Target: acylphosphatase, from Bacteria (the sequence may be one domain of it): MKDGNMKIRIRYRFTGYVQGVGFRFRAYHAARLLGLAGWVQNEPDGSVTVEVQGERREIDAMLEMIERGRYIGIDHVDSEKLPVDPDEYSFEIKD
Starting binder, a 64-residue minibinder: NNLSKEEREEIKEKILAILEKIFFEIEELMEYYEKLEKTDPKAKKIIDALVKMLGAIDDIVAGL

Co-folded model of the target and the binder:
Amino acid sequence: MKDGNMKIRIRYRFTGYVQGVGFRFRAYHAARLLGLAGWVQNEPDGSVTVEVQGERREIDAMLEMIERGRYIGIDHVDSEKLPVDPDEYSFEIKD
Amino acid sequence: NNLSKEEREEIKEKILAILEKIFFEIEELMEYYEKLEKTDPKAKKIIDALVKMLGAIDDIVAGL
Repeated sequence: MKDGNMKIRIRYRFTGYVQGVGFRFRAYHAARLLGLAGWVQNEPDGSVTVEVQGERREIDAMLEMIERGRYIGIDHVDSEKLPVDPDEYSFEIKD
Repeated sequence: NNLSKEEREEIKEKILAILEKIFFEIEELMEYYEKLEKTDPKAKKIIDALVKMLGAIDDIVAGL
């Protein structure tokens, strides 16, 4: 049964071969499919930041969908829990 | 010049749907050429070009 009614918000920082490989679009597609809000952004240092909020199960599913991307090479993921933004309902690509 | 805000959003959504289809078709082609990579030296060059196309789609969507 679904037991994740509580929204959480997580900031992820992905390092590796993550820019120029379709990462941002896959994150955007996954978030729309799963009803998640937040944003994804390429960083000048070559990393990608994803801030995403929603239920834990859907956030985990989004990460799985990103990892399926061909030639996306994730070396490391940093994560940090953040307060939920109750006014954010859509997911955007920044940049 | 005469498009309403709602009409622009509808067009943007249609463009996104088209890019989504193209994106995943490119990934299918990459799977095909990946199977050829060990026996055809041109396969790697084709895969590299397809990856660049995925990156270009990212950039287009970010600009919409």

No lab has tested any of this: the structures are computed, and each effect is a call made from how favorably a structure prediction model rates the interface.

The starting binder is the best design so far. Take a mutant with two edits, M30→P in the binder's helix 1 and G55→K in its helix 2. How does the model rate the pair?

Result: M30→P/G55→K is less likely to bind, by the model, and the starting binder stays the best design so far. Before the edits, the binder's M30 packs against the target's Y71, and G55 lies only lightly against G20, V21 and G22 of a target loop. The model gives no trustworthy placement for the mutant, so its new contacts can't be read. A likely reason is that proline fits poorly inside a helix, but the two edits come together and neither can be blamed alone.

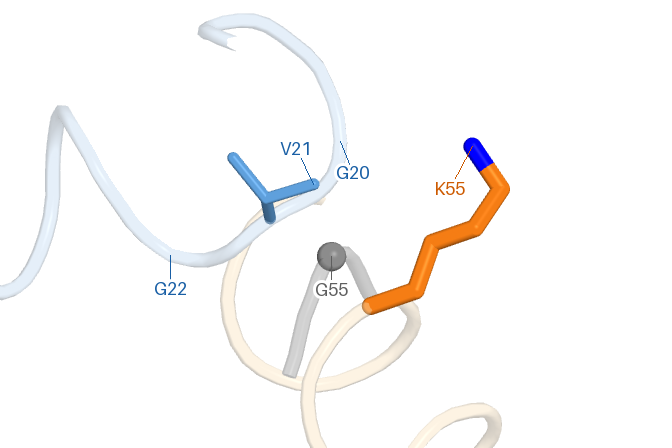
G55→K in the binder, with the old side chain in gray, the new one in orange, and the target's G20, V21 and G22 in blue. Dashes in these pictures mark polar contacts in a single prediction; the text goes by what most predictions agree on, which may be fewer bonds.

Next, a single edit in helix 2: D58→L, which replaces an acidic side chain with a greasy one of similar size. What happens to the predicted complex?

Result: D58→L is predicted to destabilize the complex strongly, and it is not kept. In the best design so far, the binder's D58 does a great deal. Its side chain hydrogen-bonds to the target's backbone at G22, F23, R24 and F25, packs on G22 and R24, and forms a salt bridge with R24. Leucine has no charge and no polar group in its side chain, so it can replace neither the salt bridge nor the hydrogen bonds, which probably explains the size of the drop. The mutant's own pose is too uncertain to interpret.

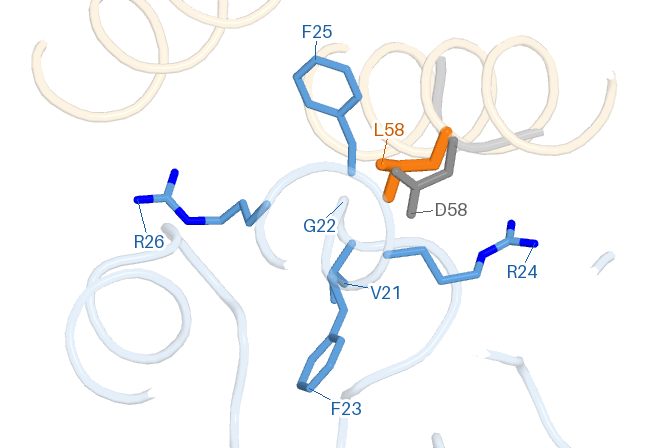
D58→L, laid onto the earlier design's pose, near the target's V21, G22, F23, R24, F25 and R26.

Near the end of helix 2, A62→N swaps a tiny nonpolar side chain for a larger polar one. Is the mutant more or less likely to bind?

Result: Less likely, by the model, so A62 remains. In the best design so far, the binder's A62 rests against the target's D95. No dependable pose emerges for the asparagine mutant, so what N62 would touch is unknown. One inference is that the spot has little room or use for a bigger, polar side chain.

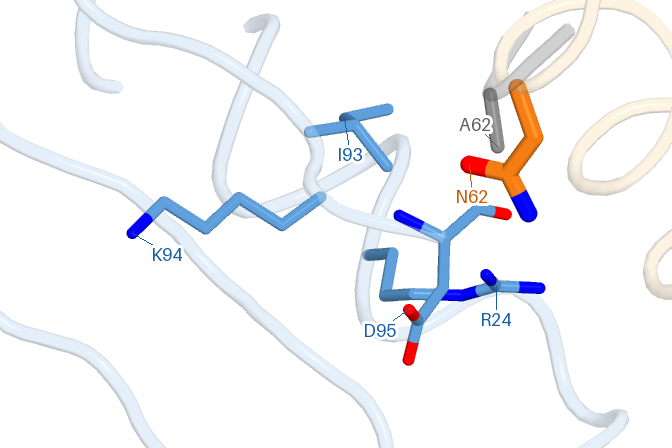
A62→N, laid onto the earlier design's pose, near the target's R24, I93, K94 and D95.

Return to position 58 with a different replacement. D58→Y brings in a large aromatic side chain that carries a hydroxyl group. How does it fare?

Result: The model predicts a large loss of stability for the complex, and D58 stays. The contacts at stake are the same as before: the salt bridge with the target's R24, the hydrogen bonds to the target's backbone from G22 to F25, and the packing on G22 and R24. Tyrosine can hydrogen-bond, but it is bulky and has no negative charge to pair with R24. Since leucine fails here too, the missing charge is a reason that fits both mutants, though the model offers no clear pose to confirm it.

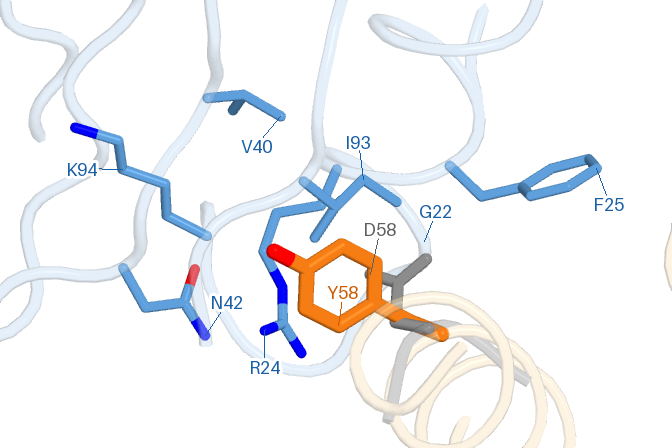
D58→Y, laid onto the earlier design's pose, near the target's G22, R24, F25, V40, N42, I93 and K94.

In helix 1, F23→L keeps a greasy side chain but removes the aromatic ring. Does the predicted interface notice?

Result: It does. F23→L is less likely to bind, by the model, and the edit is dropped. The binder's F23 packs on the target's G22, F25 and R26. Leucine is smaller and lacks the flat ring, so it probably covers this patch less well. That remains an inference, because the mutant's contacts are not resolved with any confidence.

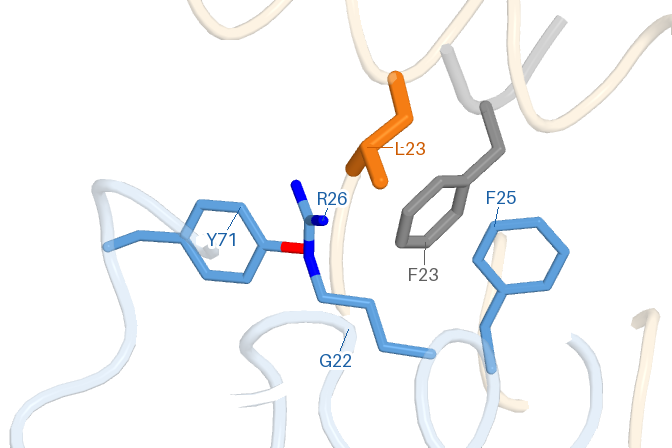
F23→L in the binder, near the target's G22, F25, R26 and Y71.

Now a mutant with one edit in each helix: E27→D shortens an acidic side chain in helix 1, and V51→Y enlarges a greasy one in helix 2. What does the pair do?

Result: E27→D/V51→Y is predicted to destabilize the complex, so neither edit is carried forward. The binder's E27 forms a salt bridge with the target's R26, while V51 packs on the target's V21 and Y71. Aspartate keeps the charge but has a shorter reach, and tyrosine is much larger than valine. Either change could hurt. With no reliable pose and no mutant carrying just one of them, the cause stays open.

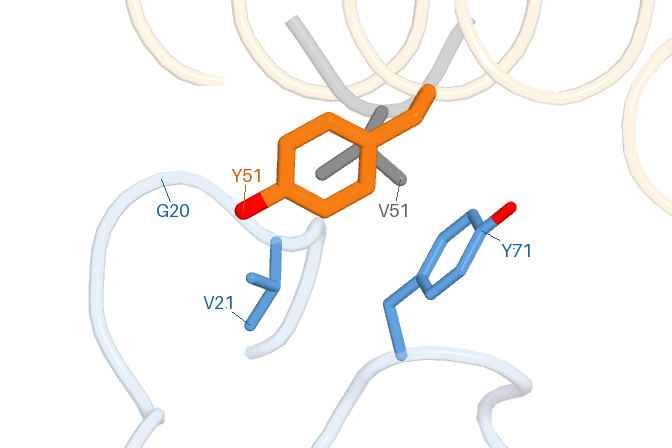
V51→Y in the binder, near the target's G20, V21 and Y71.

Both edits of the next mutant are in helix 1: L16→Y turns a greasy side chain into an aromatic one with a hydroxyl, and E34→H trades an acid for a histidine ring. Is the result more or less likely to bind?

Result: More likely, by the model, and L16→Y/E34→H becomes the best design so far. The binder's L16 packs only on the target's Y28, whereas Y16 packs on F25, Y28 and R32 and also hydrogen-bonds to H29. E34 has a salt bridge with the target's R70; H34 gives that up for a hydrogen bond and packing on the same residue. The binder's F24 also gains packing on the target's F25. The wider reach of Y16 is a plausible source of the gain, but the edits are not tested apart.

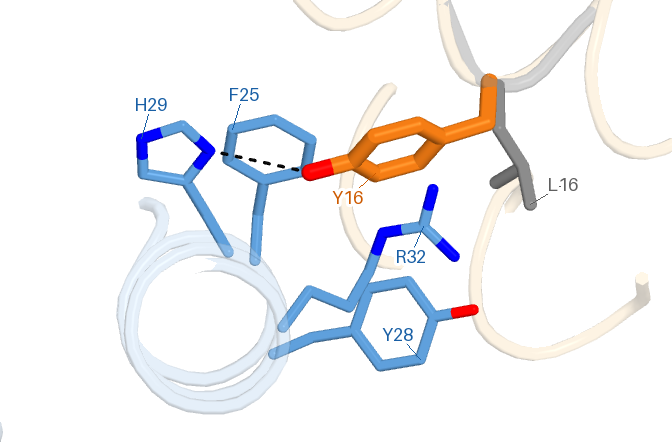
L16→Y in the binder, near the target's F25, Y28, H29 and R32.

Two tyrosines go into helix 2 of this new best design so far: I57→Y and A62→Y. How does the model respond?

Result: Badly. The mutant is much less likely to bind, by the model, and both positions keep their old residues. Beforehand, the binder's I57 packs on the target's F25, and A62 packs on the target's I93. Both tyrosines are far larger than what they replace, so crowding is a reasonable guess. The pose is not predicted with confidence, and the pair doesn't show which edit does more harm.

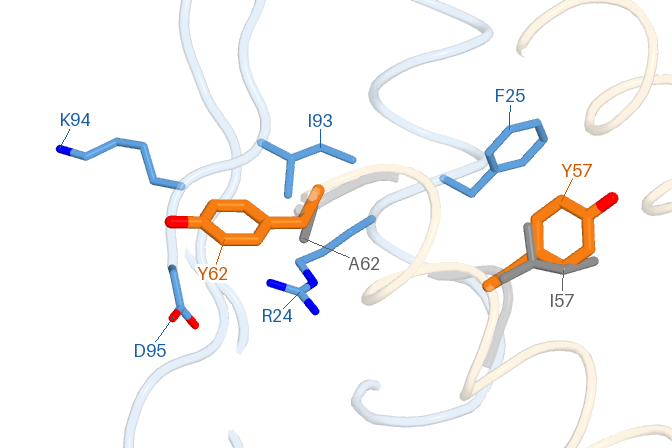
A62→Y and I57→Y in the binder, near the target's R24, F25, I93, K94 and D95.

Another helix 2 pair follows: I47→E, greasy to acidic, with L54→M, one greasy side chain for another. What is the effect?

Result: I47→E/L54→M is predicted to destabilize the complex, and the best design so far is unchanged. The binder's I47 packs on the target's Y71. E47 still packs there and even adds a hydrogen bond to Y71, while position 54 only grazes the target's V21 and G22 before and after. The contacts therefore don't account for the loss. Perhaps a charged group is costly beside the aromatic Y71, but the edits are not separated.

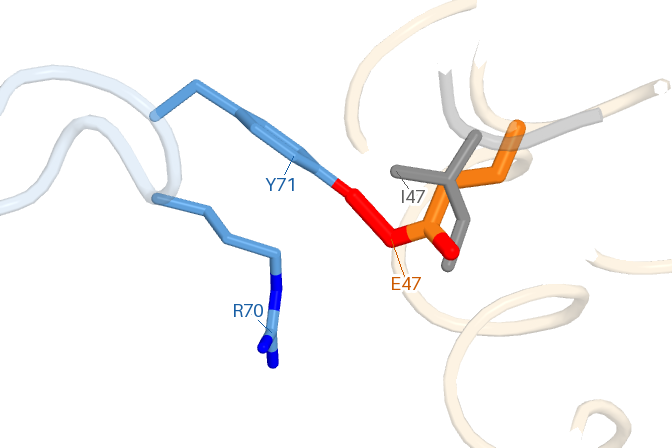
I47→E in the binder, near the target's R70 and Y71.

In helix 1, E13→V removes a negative charge and leaves a small greasy side chain. Does the complex hold up?

Result: Less well. E13→V is less likely to bind, by the model, and E13 is retained. The binder's E13 forms a salt bridge with the target's R32, and V13 makes no lasting contact with the target at all. Nearby, the binder's Y16 loses its hydrogen bond to the target's H29 and its packing on R32, and the binder's F24 loses its packing on the target's F25. Valine has no charge to offer an arginine, which likely explains the local loss.

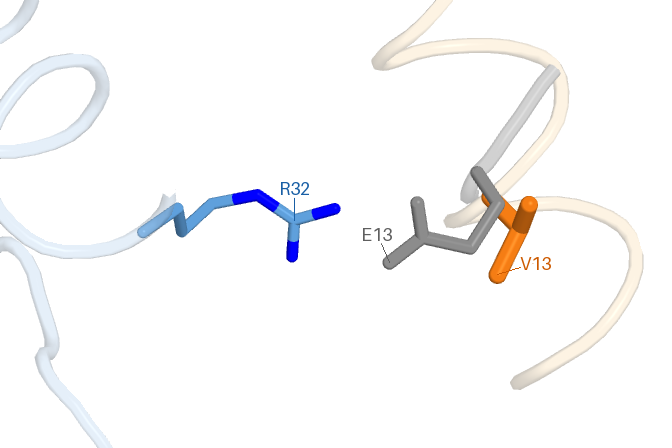
E13→V in the binder, near the target's R32.

Toward the end of helix 2, V61→F replaces a small greasy side chain with a large aromatic one. Which way does the prediction move?

Result: V61→F is predicted to stabilize the complex and becomes the best design so far. Both V61 and F61 pack on the same target residues, F25, Y28 and I93. The binder's L19 gains packing on the target's F25, while the binder's F23 lets go of R26 and its F24 lets go of F25. The likely benefit is that a larger aromatic side chain fills more of a greasy patch that valine already touches.

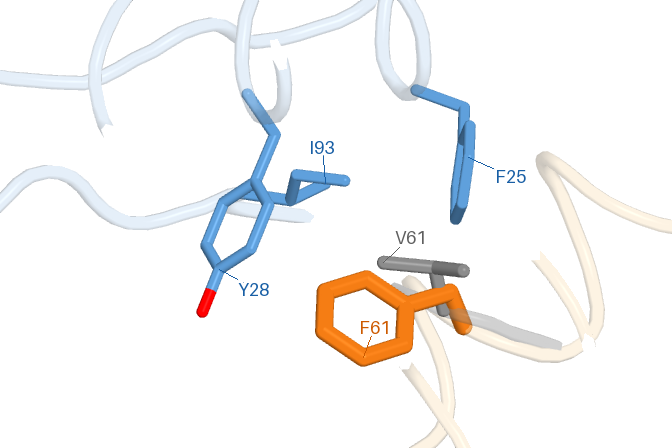
V61→F in the binder, near the target's F25, Y28 and I93.

Two serines enter helix 2 together, L54→S and A62→S. Both bring a small side chain with a hydroxyl. What follows?

Result: The pair is less likely to bind, by the model, and it is set aside. Little changes in the contacts. Position 54 still only brushes the target's V21 and G22, position 62 still only brushes R24, I93 and D95, and the binder's F23 even regains packing on the target's R26. The contact picture doesn't explain the drop, and the two edits can't be told apart.

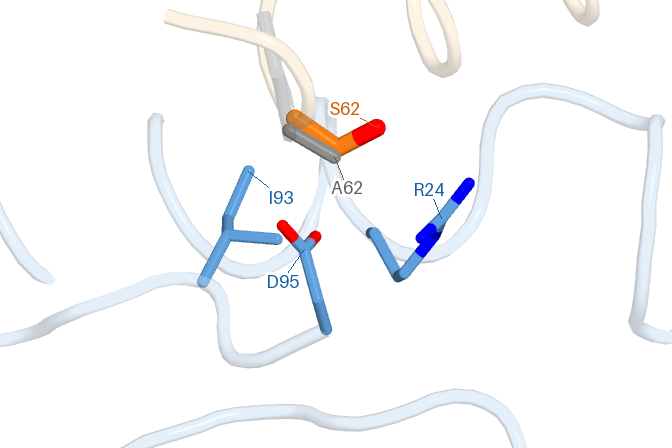
A62→S in the binder, near the target's R24, I93 and D95.

I57→A, in helix 2, trims a greasy side chain down to a single methyl group. How much does it matter?

Result: A great deal. I57→A is predicted to destabilize the complex strongly, so I57 stays. The binder's I57 packs on the target's F25, and A57 has no steady contact with the target. Alanine is probably just too small to cover the phenylalanine.

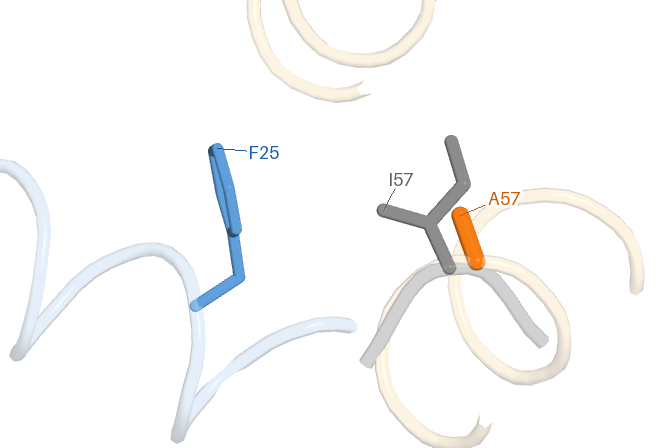
I57→A in the binder, near the target's F25.

Also in helix 2, D59→K reverses a charge from negative to positive. Is the mutant more or less likely to bind?

Result: More likely, by the model, and D59→K is now part of the best design so far. This is surprising from the contacts alone: the binder's D59 has a salt bridge with the target's R24, while K59 hardly meets R24, whose charge is also positive. Nothing in the contacts explains the gain. The neighboring D58 is still there to pair with R24, which may make the lost salt bridge affordable.

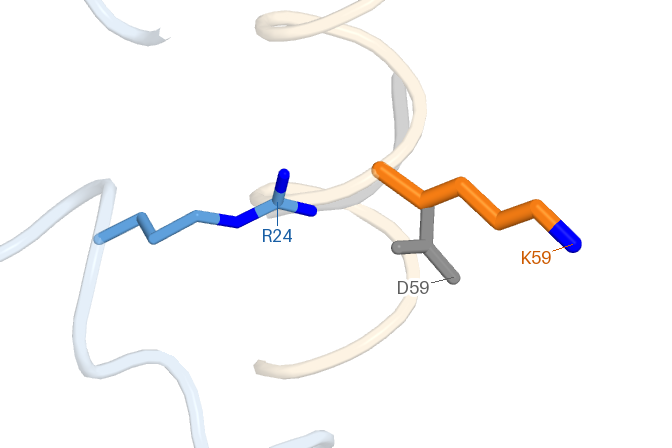
D59→K in the binder, near the target's R24.

L19→I, in helix 1, keeps size and greasiness and changes only the branching of the side chain. Can so small a change register?

Result: It registers strongly, as L19→I is much less likely to bind, by the model. L19 is kept. Both versions pack on the target's F25, but contacts elsewhere disappear: the binder's H34 loses a hydrogen bond to the target's Y71, V51 its packing on V21, and I57 its packing on F25. With size and polarity matched, the difference in shape is the remaining suspect, although the contacts don't show how it would act.

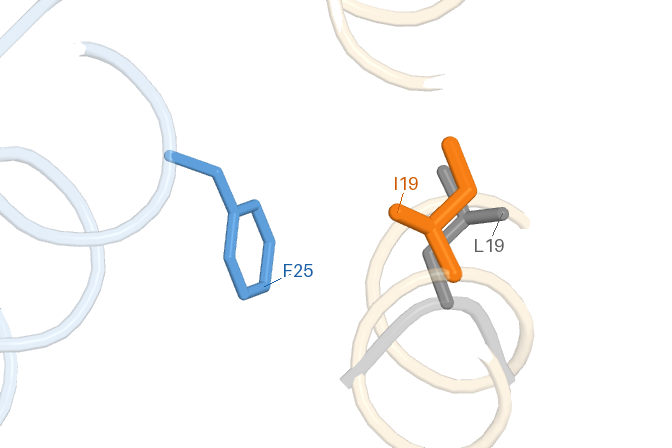
L19→I in the binder, near the target's F25.

Position 30 in helix 1 comes up again, this time as M30→I, a flexible greasy side chain exchanged for a branched one. What does the model make of it?

Result: M30→I is predicted to stabilize the complex, and it joins the best design so far. Both M30 and I30 pack on the target's Y71. Around them contacts are exchanged: the binder's E27 and L54 now pack on Y71, while H34 loses its hydrogen bond to Y71, I47 its packing there, and D58 one hydrogen bond to the target's backbone, at F23. A stiffer greasy side chain may suit the tyrosine better, but the mixed gains and losses don't settle it.

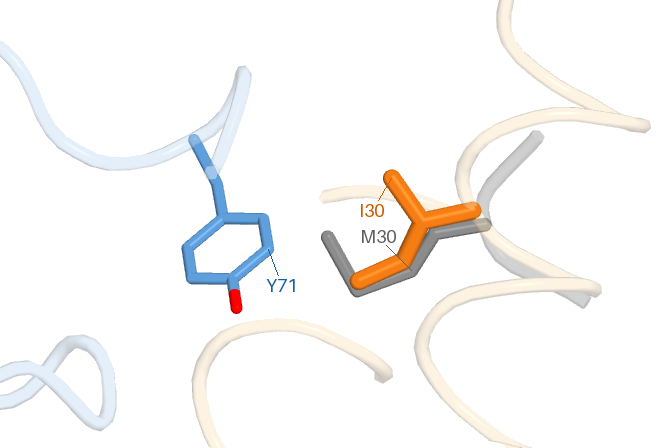
M30→I in the binder, near the target's Y71.

I57→L, in helix 2, is another swap between greasy side chains of equal size. Does position 57 accept it?

Result: No, by the model's account: I57→L is predicted to destabilize the complex strongly, and isoleucine remains. L57 still packs on the target's F25, as I57 does. The losses lie elsewhere: the salt bridge between the binder's K12 and the target's E92, and the packing of the binder's E27 and L54 on Y71. Side-chain shape may matter here as well as size, but the contacts at position 57 itself don't explain so large an effect.

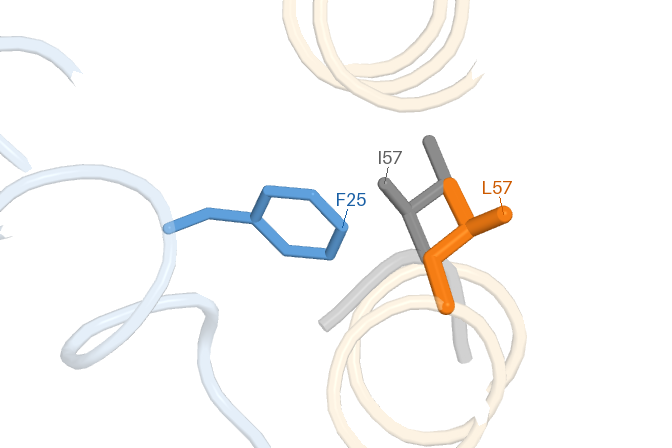
I57→L in the binder, near the target's F25.

Near the start of helix 1, K12→Q removes a positive charge but keeps a polar side chain. What is the outcome?

Result: K12→Q is less likely to bind, by the model, and K12 is kept. The binder's K12 has a salt bridge with the target's E92, and Q12 holds no steady contact with the target. Around Y71, the binder's H34 and I47 gain contacts while E27 and L54 lose theirs. Glutamine is uncharged and can't form the salt bridge, which is the simplest explanation.

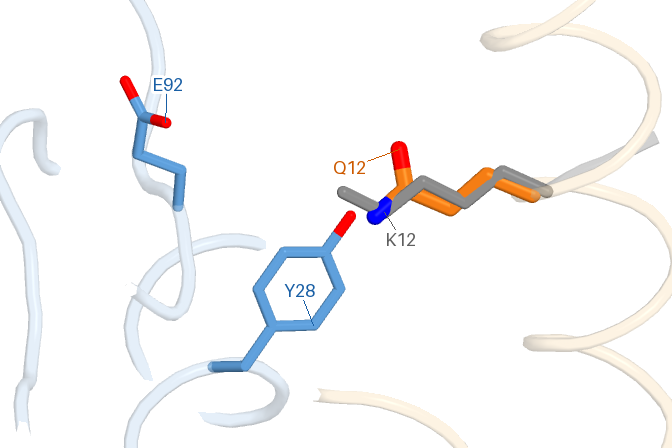
K12→Q in the binder, near the target's Y28 and E92.

The best design overall is therefore the starting binder with L16→Y, M30→I, E34→H, D59→K and V61→F. By the model, it is much more likely to bind than the starting binder.

Final binder: NNLSKEEREEIKEKIYAILEKIFFEIEELIEYYHKLEKTDPKAKKIIDALVKMLGAIDKIFAGL

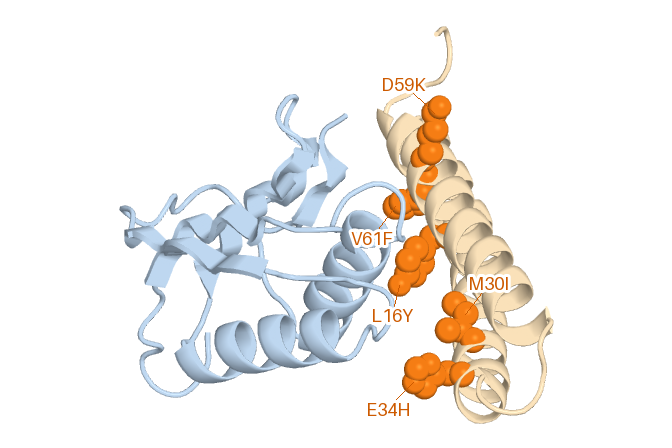
The whole final complex, with the target in pale blue, the binder in pale orange, and the side chains that differ from the start as orange spheres.

What does this target want from a binder? The predictions favor greasy and aromatic side chains around the target's F25, with charged ones placed to meet its charged residues. On the binder, F23 and L19 in helix 1 and I57 and F61 in helix 2 all pack on F25. Position 57 is the strictest of these: alanine and leucine each cost a lot, and tyrosine does too, though only alongside a second edit. Position 19 prefers leucine to isoleucine, position 23 prefers phenylalanine to leucine, and position 61 gains from phenylalanine. Tyrosine at 16 looks useful, but it arrives together with histidine at 34, so its share is unproven.

Among the charges, D58 matters most, since neither leucine nor tyrosine can stand in for its bonds to R24 and the nearby backbone. E13 facing R32 and K12 facing E92 are also favored. An acid near an arginine is not always needed, however, as lysine at 59 is predicted to help. Facing Y71, isoleucine at 30 is favored over methionine. Position 62 seems best left as alanine: asparagine alone is predicted to hurt, while serine and tyrosine there are tested only in pairs.

The predictions advise against removing the charges at 12, 13 and 58, shrinking the greasy side chain at 57, or assuming that similar side chains are interchangeable. Whether any of these designs binds in reality is still unknown.